# Changing a minibinder against a lipocalin-like protein

The target is a lipocalin-like domain-containing protein from Saprospiraceae.

Target sequence: MQKLKYMILLASLSIFFGACPYESTVPIDSPQIRIDSQLLGDWKDSKDEKEHYQIKSLDSFIYEIIKYNKDEREETKYNAYISVINTTKFLNLWEIKSDQSNSTYNLYKIEKMDSKLLIISEVTENIIEKFTTSEALKIFISENMHHSFFYNKEKMKLIHY

Starting binder: MLTEEQKSARKLHIFEVKMLMRDKGMTSAEAIEEIFNKILGYVYPEEMDFYESLEKDLYKLFA

The two are predicted to dock like this:
């Protein structure tokens, strides 16, 4: 019973070679970058074709992302929006939970984005600094975003279909 | 001679050691081990010599 829950949790937390994602109570900044139509539509994970993502526009600045597995009929909903630091695009992503509980933000660097391919790097939980303001978080990221240790090693590659 | 990226990494990790000592009550040795056990698997292979050298330098700095 309890051991099964821990095994499921460990599988969810075990990113390919690494730690879980960095969790932030604040986003990088407010939503101000308009929806890029190239991101909209259906995407599949390059390494697990059963994992799919549907990206929709929620409003002019906010994406709705539905993650689902074709075989398992499990859906997870997220909202997300893009922030820019120095020309580097980041995704602020948070889960939409049915119990209305607060979610933390997970942060991703967008390595590549075009109509066919989306490559993102996840900011790692190994980053121990926490911030209570977006201003402080943004400065911290601008100073450290170029370090290899800032991201989980496995990049997510999504292919548009 | 350190690159700007390496200087930035050194500055960050010095701060993190101090933060773990202050906020978690770790010794400097415990803090250094905590930080480097986490990150050494995440840096690129060509960076490994720098990060291993940095770890040793921090043990000296906080001795």
């Amino acid at each position: 019973m309890q051991k099964l829950k821990y095994m499921i949790l460990l599988a969810s937390l075990s990113i390919f070679f690494g730690a879980c994602p960095y969790e932030s109570t604040v986003p990088i900044d407010s939503p101000q970058i308009r929806i890029d139509s190239q991101l909209l539509g259906d995407w599949k994970d390059s390494k697990d074709e059963k994992e799919h993502y549907q990206i929709k526009s929620l409003d002019s600045f906010i994406y709705e992302i539905i993650k689902y597995n074709k075989d398992e009929r499990e859906e997870t909903k997220y909202n997300a929006y893009i922030s820019v630091i120095n020309t580097t695009k980041f995704l602020n992503l948070w889960e939409i939970k049915s119990d209305q509980s607060n979610s933390t933000y997970n942060l991703y660097k967008i390595e590549k984005m075009d109509s066919k391919l989306l490559i993102i790097s996840e900011v790692t939980e190994n980053i121990i600094e926490k911030f209570t303001t977006s201003e402080a978080l943004k400065i911290f990221i601008s100073e450290n975003m170029h370090h290899s240790f800032f991201y989980n090693k496995e990049k997510m590659k999504l292919i548009h279909y | 001679m350190l690159t700007e990226e390496q200087k930035s990494a050194r500055k960050l990790h010095i701060f993190e050691v101090k933060m773990l000592m202050r906020d978690k009550g770790m010794t400097s040795a415990e803090a250094i081990e905590e930080i480097f056990n986490k990150i050494l698997g995440y840096v690129y292979p060509e960076e490994m010599d720098f990060y291993e050298s940095l770890e040793k330098d921090l043990y000296k700095l906080f001795a």

All structures and outcomes here are computed predictions, not assay results.

## 1. I39V and V43I

Q: Binder Ile39, in helix 2, and Val43, in the following loop, both rest on target Phe149. Are I39V and V43I together bad news for binding?

A: Yes, predicted binding suffers badly, and no reliable pose emerges. The fit around Phe149 may be sensitive to shape, though neither change can be blamed alone.

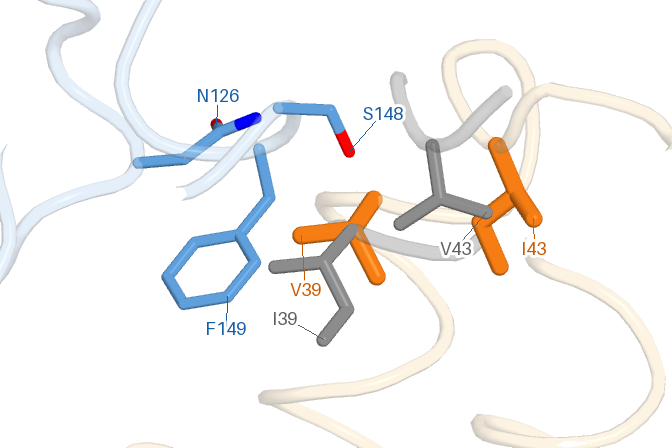
I39V and V43I by target Asn126, Ser148 and Phe149, with old side chains gray, new ones orange and target residues blue. The close-ups each come from a single predicted structure, whose polar contacts are dashed; the discussion ignores those that don't recur across predictions.

## 2. E16W

Q: Binder Glu16, in helix 1, lies against target Ile128 and the like-charged Glu129. Should I prioritize E16W?

A: No, expected binding falls sharply. The binder finds no dependable placement, perhaps because tryptophan is too bulky here.

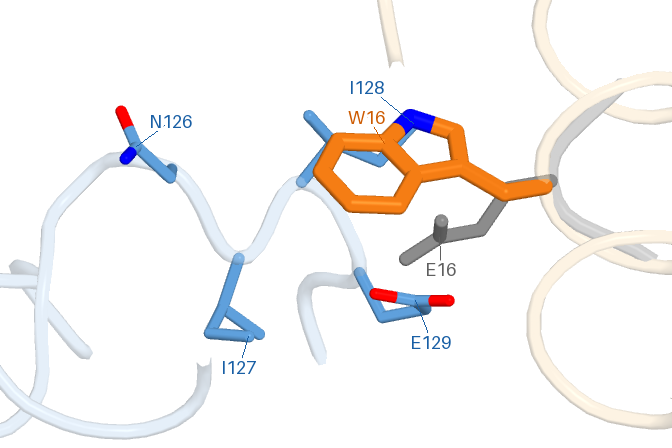
E16W near target Ile128 and Glu129.

## 3. G41P

Q: The backbone of binder Gly41, in helix 2, hydrogen-bonds to target Lys153. Is G41P favourable or unfavourable?

A: Strongly unfavourable in the prediction, with no trustworthy pose. Proline lacks an amide hydrogen and restricts the backbone, so it probably distorts this end of the helix.

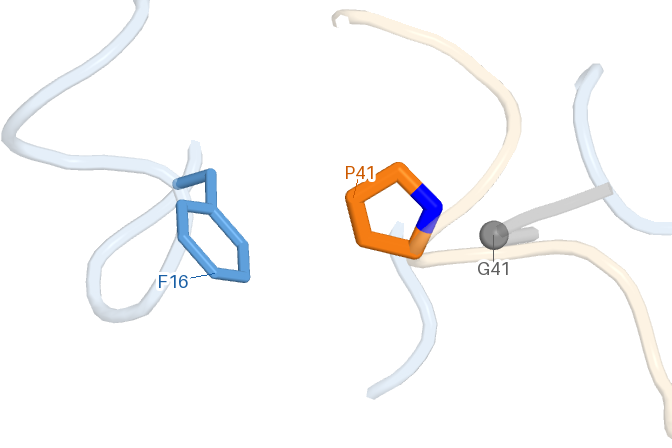
G41P with target Phe16.

## 4. I39G

Q: Would ordering I39G, which removes a binder side chain touching target Phe149, give me a better binder?

A: No, a far worse one is predicted, and its placement is uncertain. Glycine offers the ring no hydrophobic side chain and may also loosen helix 2.

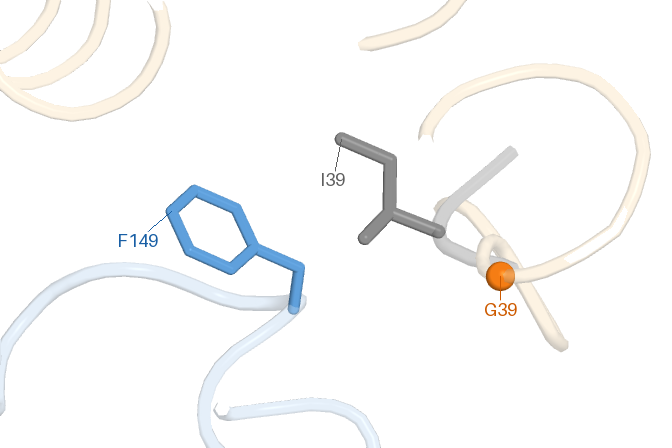
I39G beside target Phe149.

## 5. E5N and K38R

Q: Binder Glu5, in helix 1, touches target His146, while binder Lys38, in helix 2, touches target Asn126. Do E5N and K38R spell trouble?

A: No, predicted binding rises, and this variant becomes the current lead. Asn5 hydrogen-bonds to target His147. Arg38 bonds to the backbone of target Glu125 and lies against Asn126 and Ile128. The added polar contacts plausibly help, but the credit cannot be divided.

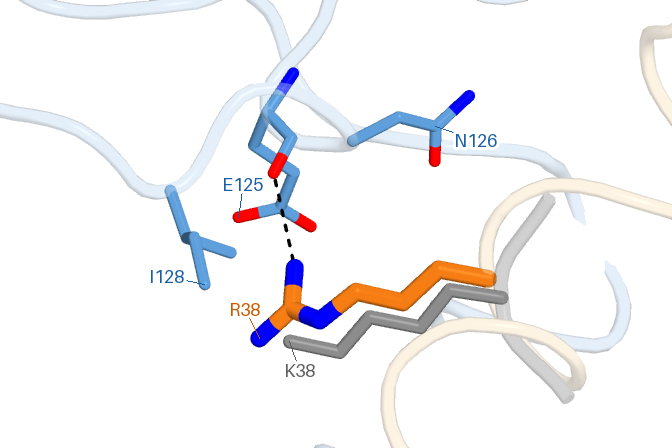
K38R with target Glu125, Asn126 and Ile128.

## 6. I39M

Q: Binder Ile39 still sits on target Phe149. Does I39M deserve priority?

A: No, modelled binding falls. Met39 keeps that contact, while binder Arg38 trades its bond to the target's Glu125 backbone for one from its own backbone to Asn126. Flexible methionine may support this patch less well than branched isoleucine.

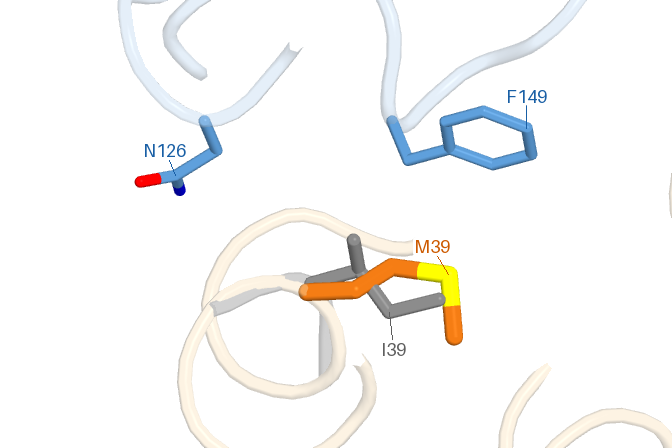
I39M by target Asn126 and Phe149.

## 7. F15K

Q: Binder Phe15, in helix 1, only grazes target Glu129. How does F15K rate?

A: Favourable: predicted binding improves, and the current lead takes on this change. Lys15 makes no lasting target contact, so contacts do not explain the gain. A positive charge may suit the acidic neighbourhood better than an aromatic ring.

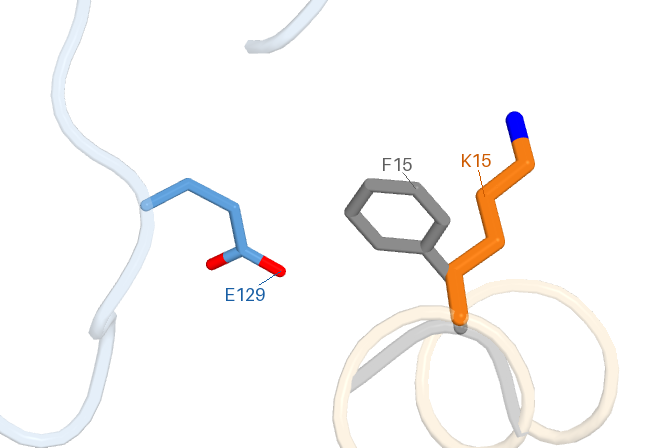
F15K near target Glu129.

## 8. Y44L

Q: Binder Tyr44, in the loop after helix 2, leans on target Ser148. Would Y44L get me a better binder?

A: No, an about equivalent one is expected, so the current lead keeps tyrosine. Leu44 hardly reaches Ser148, suggesting that the ring's contact adds little.

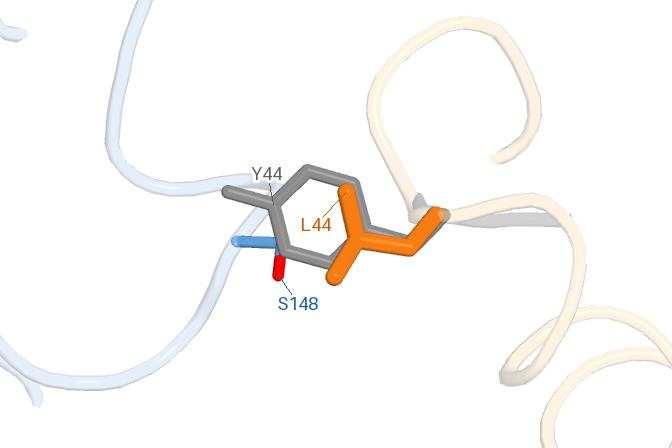
Y44L beside target Ser148.

## 9. Y42L

Q: Binder Tyr42, in helix 2, meets target Asn126, Phe149 and Asn152. Is Y42L bad news?

A: No, good news: computed binding rises, making this the current lead. Leu42 keeps those partners and adds target Thr124. Binder Arg38 gains backbone-mediated hydrogen bonds with target Asn126, although binder Leu12 loses target Phe140. The smaller leucine probably lets helix 2 settle more snugly.

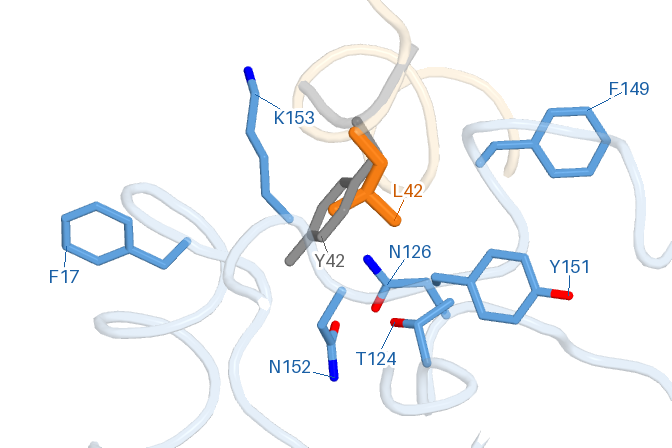
Y42L among target Thr124, Asn126, Phe149 and Asn152.

## 10. S8Y

Q: Binder Ser8, in helix 1, hydrogen-bonds to target His147. Should S8Y go high on my list?

A: No, predicted binding drops. Tyr8 loses the bond and merely brushes target Glu143 and His147. Binder Leu12 regains target Phe140, but binder Leu42 loses Asn152. The long ring presumably cannot place its hydroxyl where serine does.

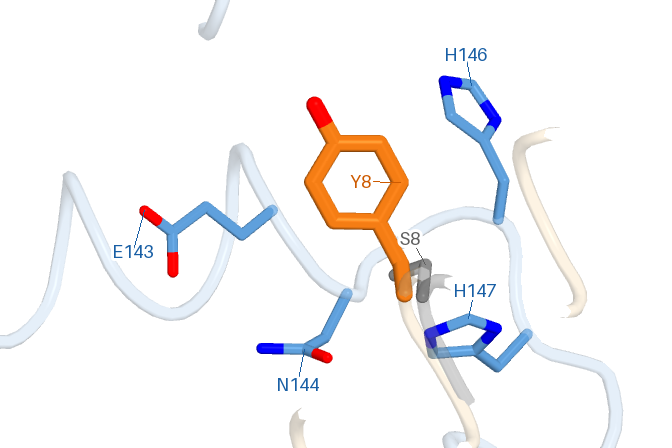
S8Y near target Glu143 and His147.

## 11. E16K and L42I

Q: Binder Glu16 touches target Ile128 and Glu129, and binder Leu42 spans target Thr124, Asn126, Phe149 and Asn152. Are E16K and L42I favourable together?

A: They are predicted to be very unfavourable. Lys16 touches only Ile128, forming no salt bridge with Glu129, and Ile42 keeps only Phe149. Binder Arg38 loses Ile128 and a bond to Asn126. Isoleucine's branching may fit poorly, but either change could be responsible.

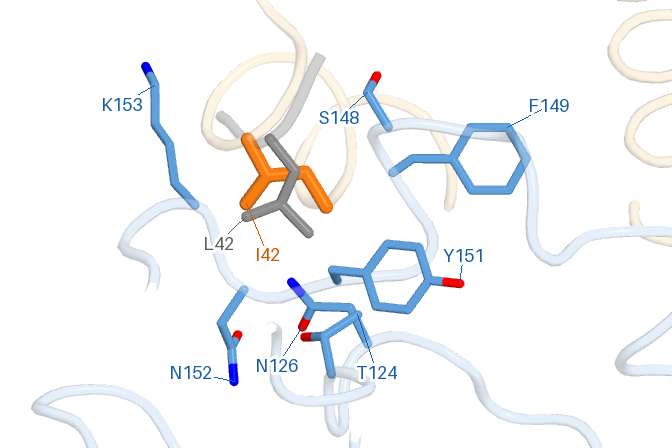
L42I among target Thr124, Asn126, Phe149 and Asn152.

## 12. L42F

Q: With binder Leu42 nestled among target Thr124, Asn126, Phe149 and Asn152, would ordering L42F be an upgrade?

A: No, the modelled binder is worse. Phe42 exchanges target Thr124 for Ala19, and binder Arg38 loses its bond to the Asn126 backbone, though binder Leu12 recovers target Phe140. Like tyrosine, this ring seems to fit less well than leucine.

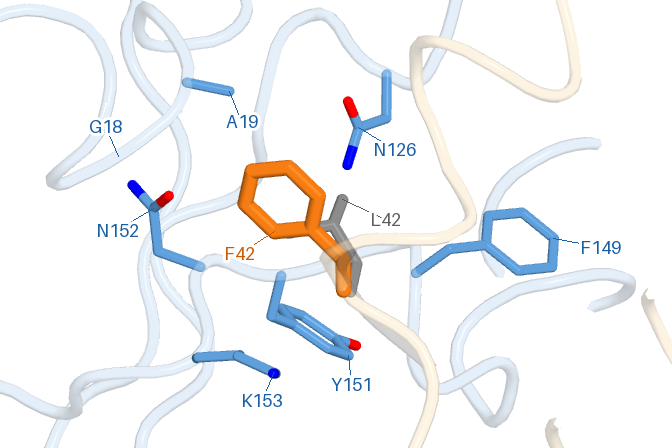
L42F with target Ala19, Asn126, Phe149 and Asn152.

## 13. A9L and Y44S

Q: Binder Ala9, in helix 1, skims target His147 and Phe149, and binder Tyr44 rests on target Ser148. Do A9L and Y44S hurt?

A: Yes, predicted binding suffers greatly. The pose shifts, and neither new residue holds a target contact. Binder Ser8 and Arg38 lose bonds to target His147 and Asn126, and binder Val43 leaves Phe149. Leu9 may crowd the interface, but its effect cannot be separated from that of Ser44.

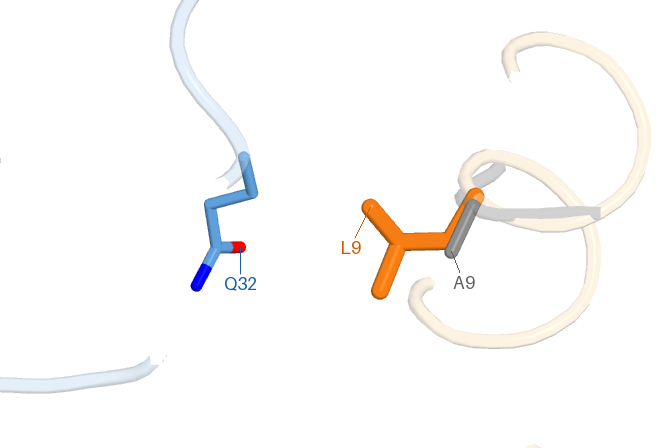
A9L with target Gln32.

## 14. Y51I

Q: Binder Tyr51, in helix 3, reaches target Phe149. Is Y51I worth making first?

A: No, expected binding weakens. Ile51 has no steady target partner, even as binder Ala9 and Leu12 pick up target Phe149 and Phe140, respectively. Isoleucine is probably too short to replace the aromatic contact.

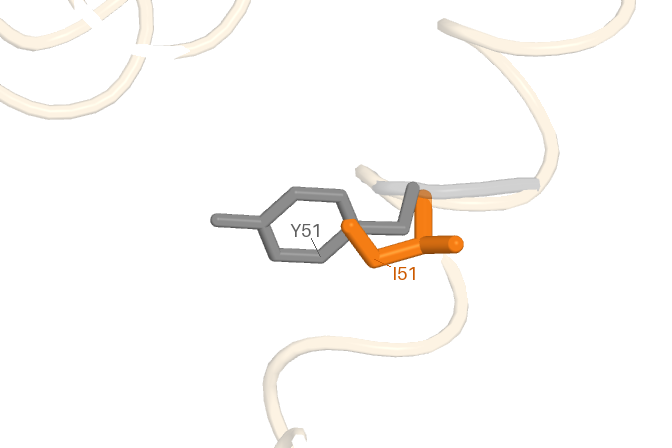
Y51I on the binder, with no target residue near enough to draw.

## 15. E16Q

Q: Binder Glu16 sits against target Ile128 and close to the negative charge of Glu129. Is neutralizing it with E16Q favourable or unfavourable?

A: Unfavourable for predicted binding. Gln16 keeps both neighbours and even hydrogen-bonds to Glu129, but binder Gly41 loses its bond to target Lys153. The local contacts do not explain the decline.

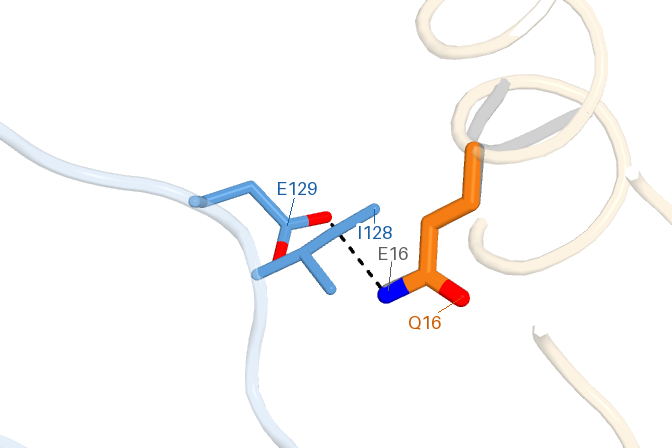
E16Q beside target Ile128 and Glu129.

## 16. M19N

Q: Binder Met19, in helix 1, also covers target Ile128 and Glu129. Would M19N give me something better?

A: No, predicted binding is about the same, and the current lead stands. Asn19 has no persistent target contact, and binder Leu42 loses target Asn152. Methionine's packing here appears dispensable.

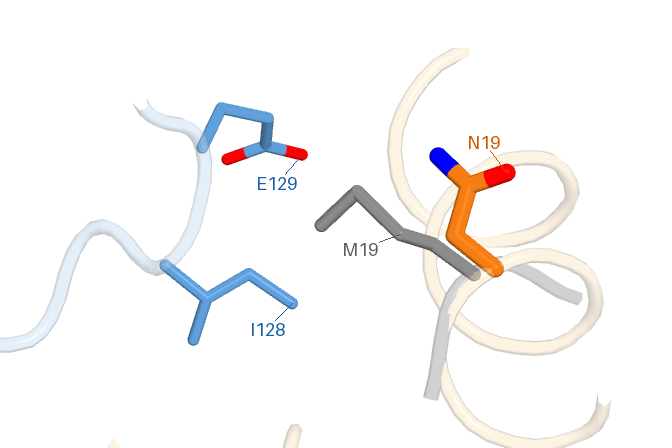
M19N near target Ile128 and Glu129.

## 17. E16L

Q: Is E16L, at the binder glutamate lying against target Ile128 and Glu129, bad news?

A: Yes, computed binding suffers. Leu16 keeps both contacts, but binder Met19 loses them and binder Leu42 parts from target Asn152. Glutamate may help position this helix, though the contacts leave its advantage unexplained.

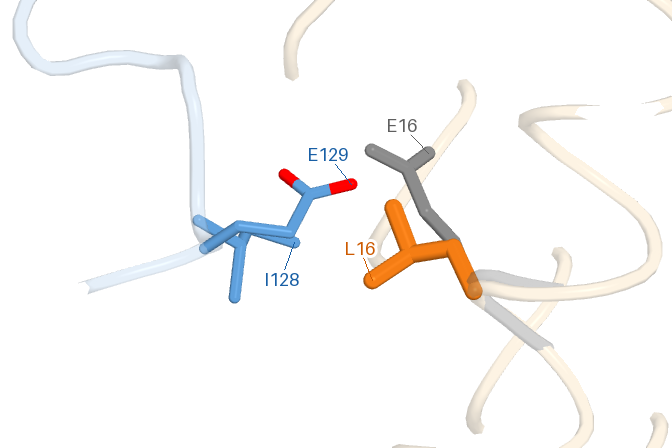
E16L beside target Ile128 and Glu129.

## What this target wants

The best design is variant 9, carrying E5N, F15K, K38R and Y42L. Its predicted binding is far better than the start's, with a confidently modelled interface.

Final binder: MLTENQKSARKLHIKEVKMLMRDKGMTSAEAIEEIFNRILGLVYPEEMDFYESLEKDLYKLFA

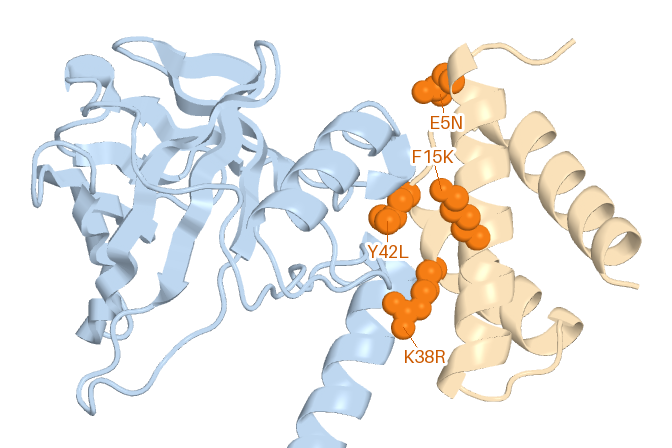
The final complex, with the target pale blue, the binder pale orange and side chains that differ from the start as orange spheres.

The predictions favor a closely fitted hydrophobic surround for target Phe149: isoleucine at binder position 39, leucine rather than a ring at 42, and tyrosine at 51. Binder Leu12, His13 and Val43 also line this patch, though none is tested alone.

Around it, they favor polar anchors on the binder: small Ser8 bonding to target His147, Gly41 bonding through its backbone to target Lys153, and the jointly introduced Asn5 and Arg38, which engage target His147 and the Glu125–Asn126 loop. Lysine is preferred to phenylalanine at binder position 15, while 19 tolerates asparagine and 44 tolerates leucine.

The predictions argue against proline at 41, glycine or methionine at 39, tyrosine at 8, and pairing Leu9 with Ser44. They also favor keeping binder Glu16: despite the like charge of target Glu129, every variant that replaces it fares worse.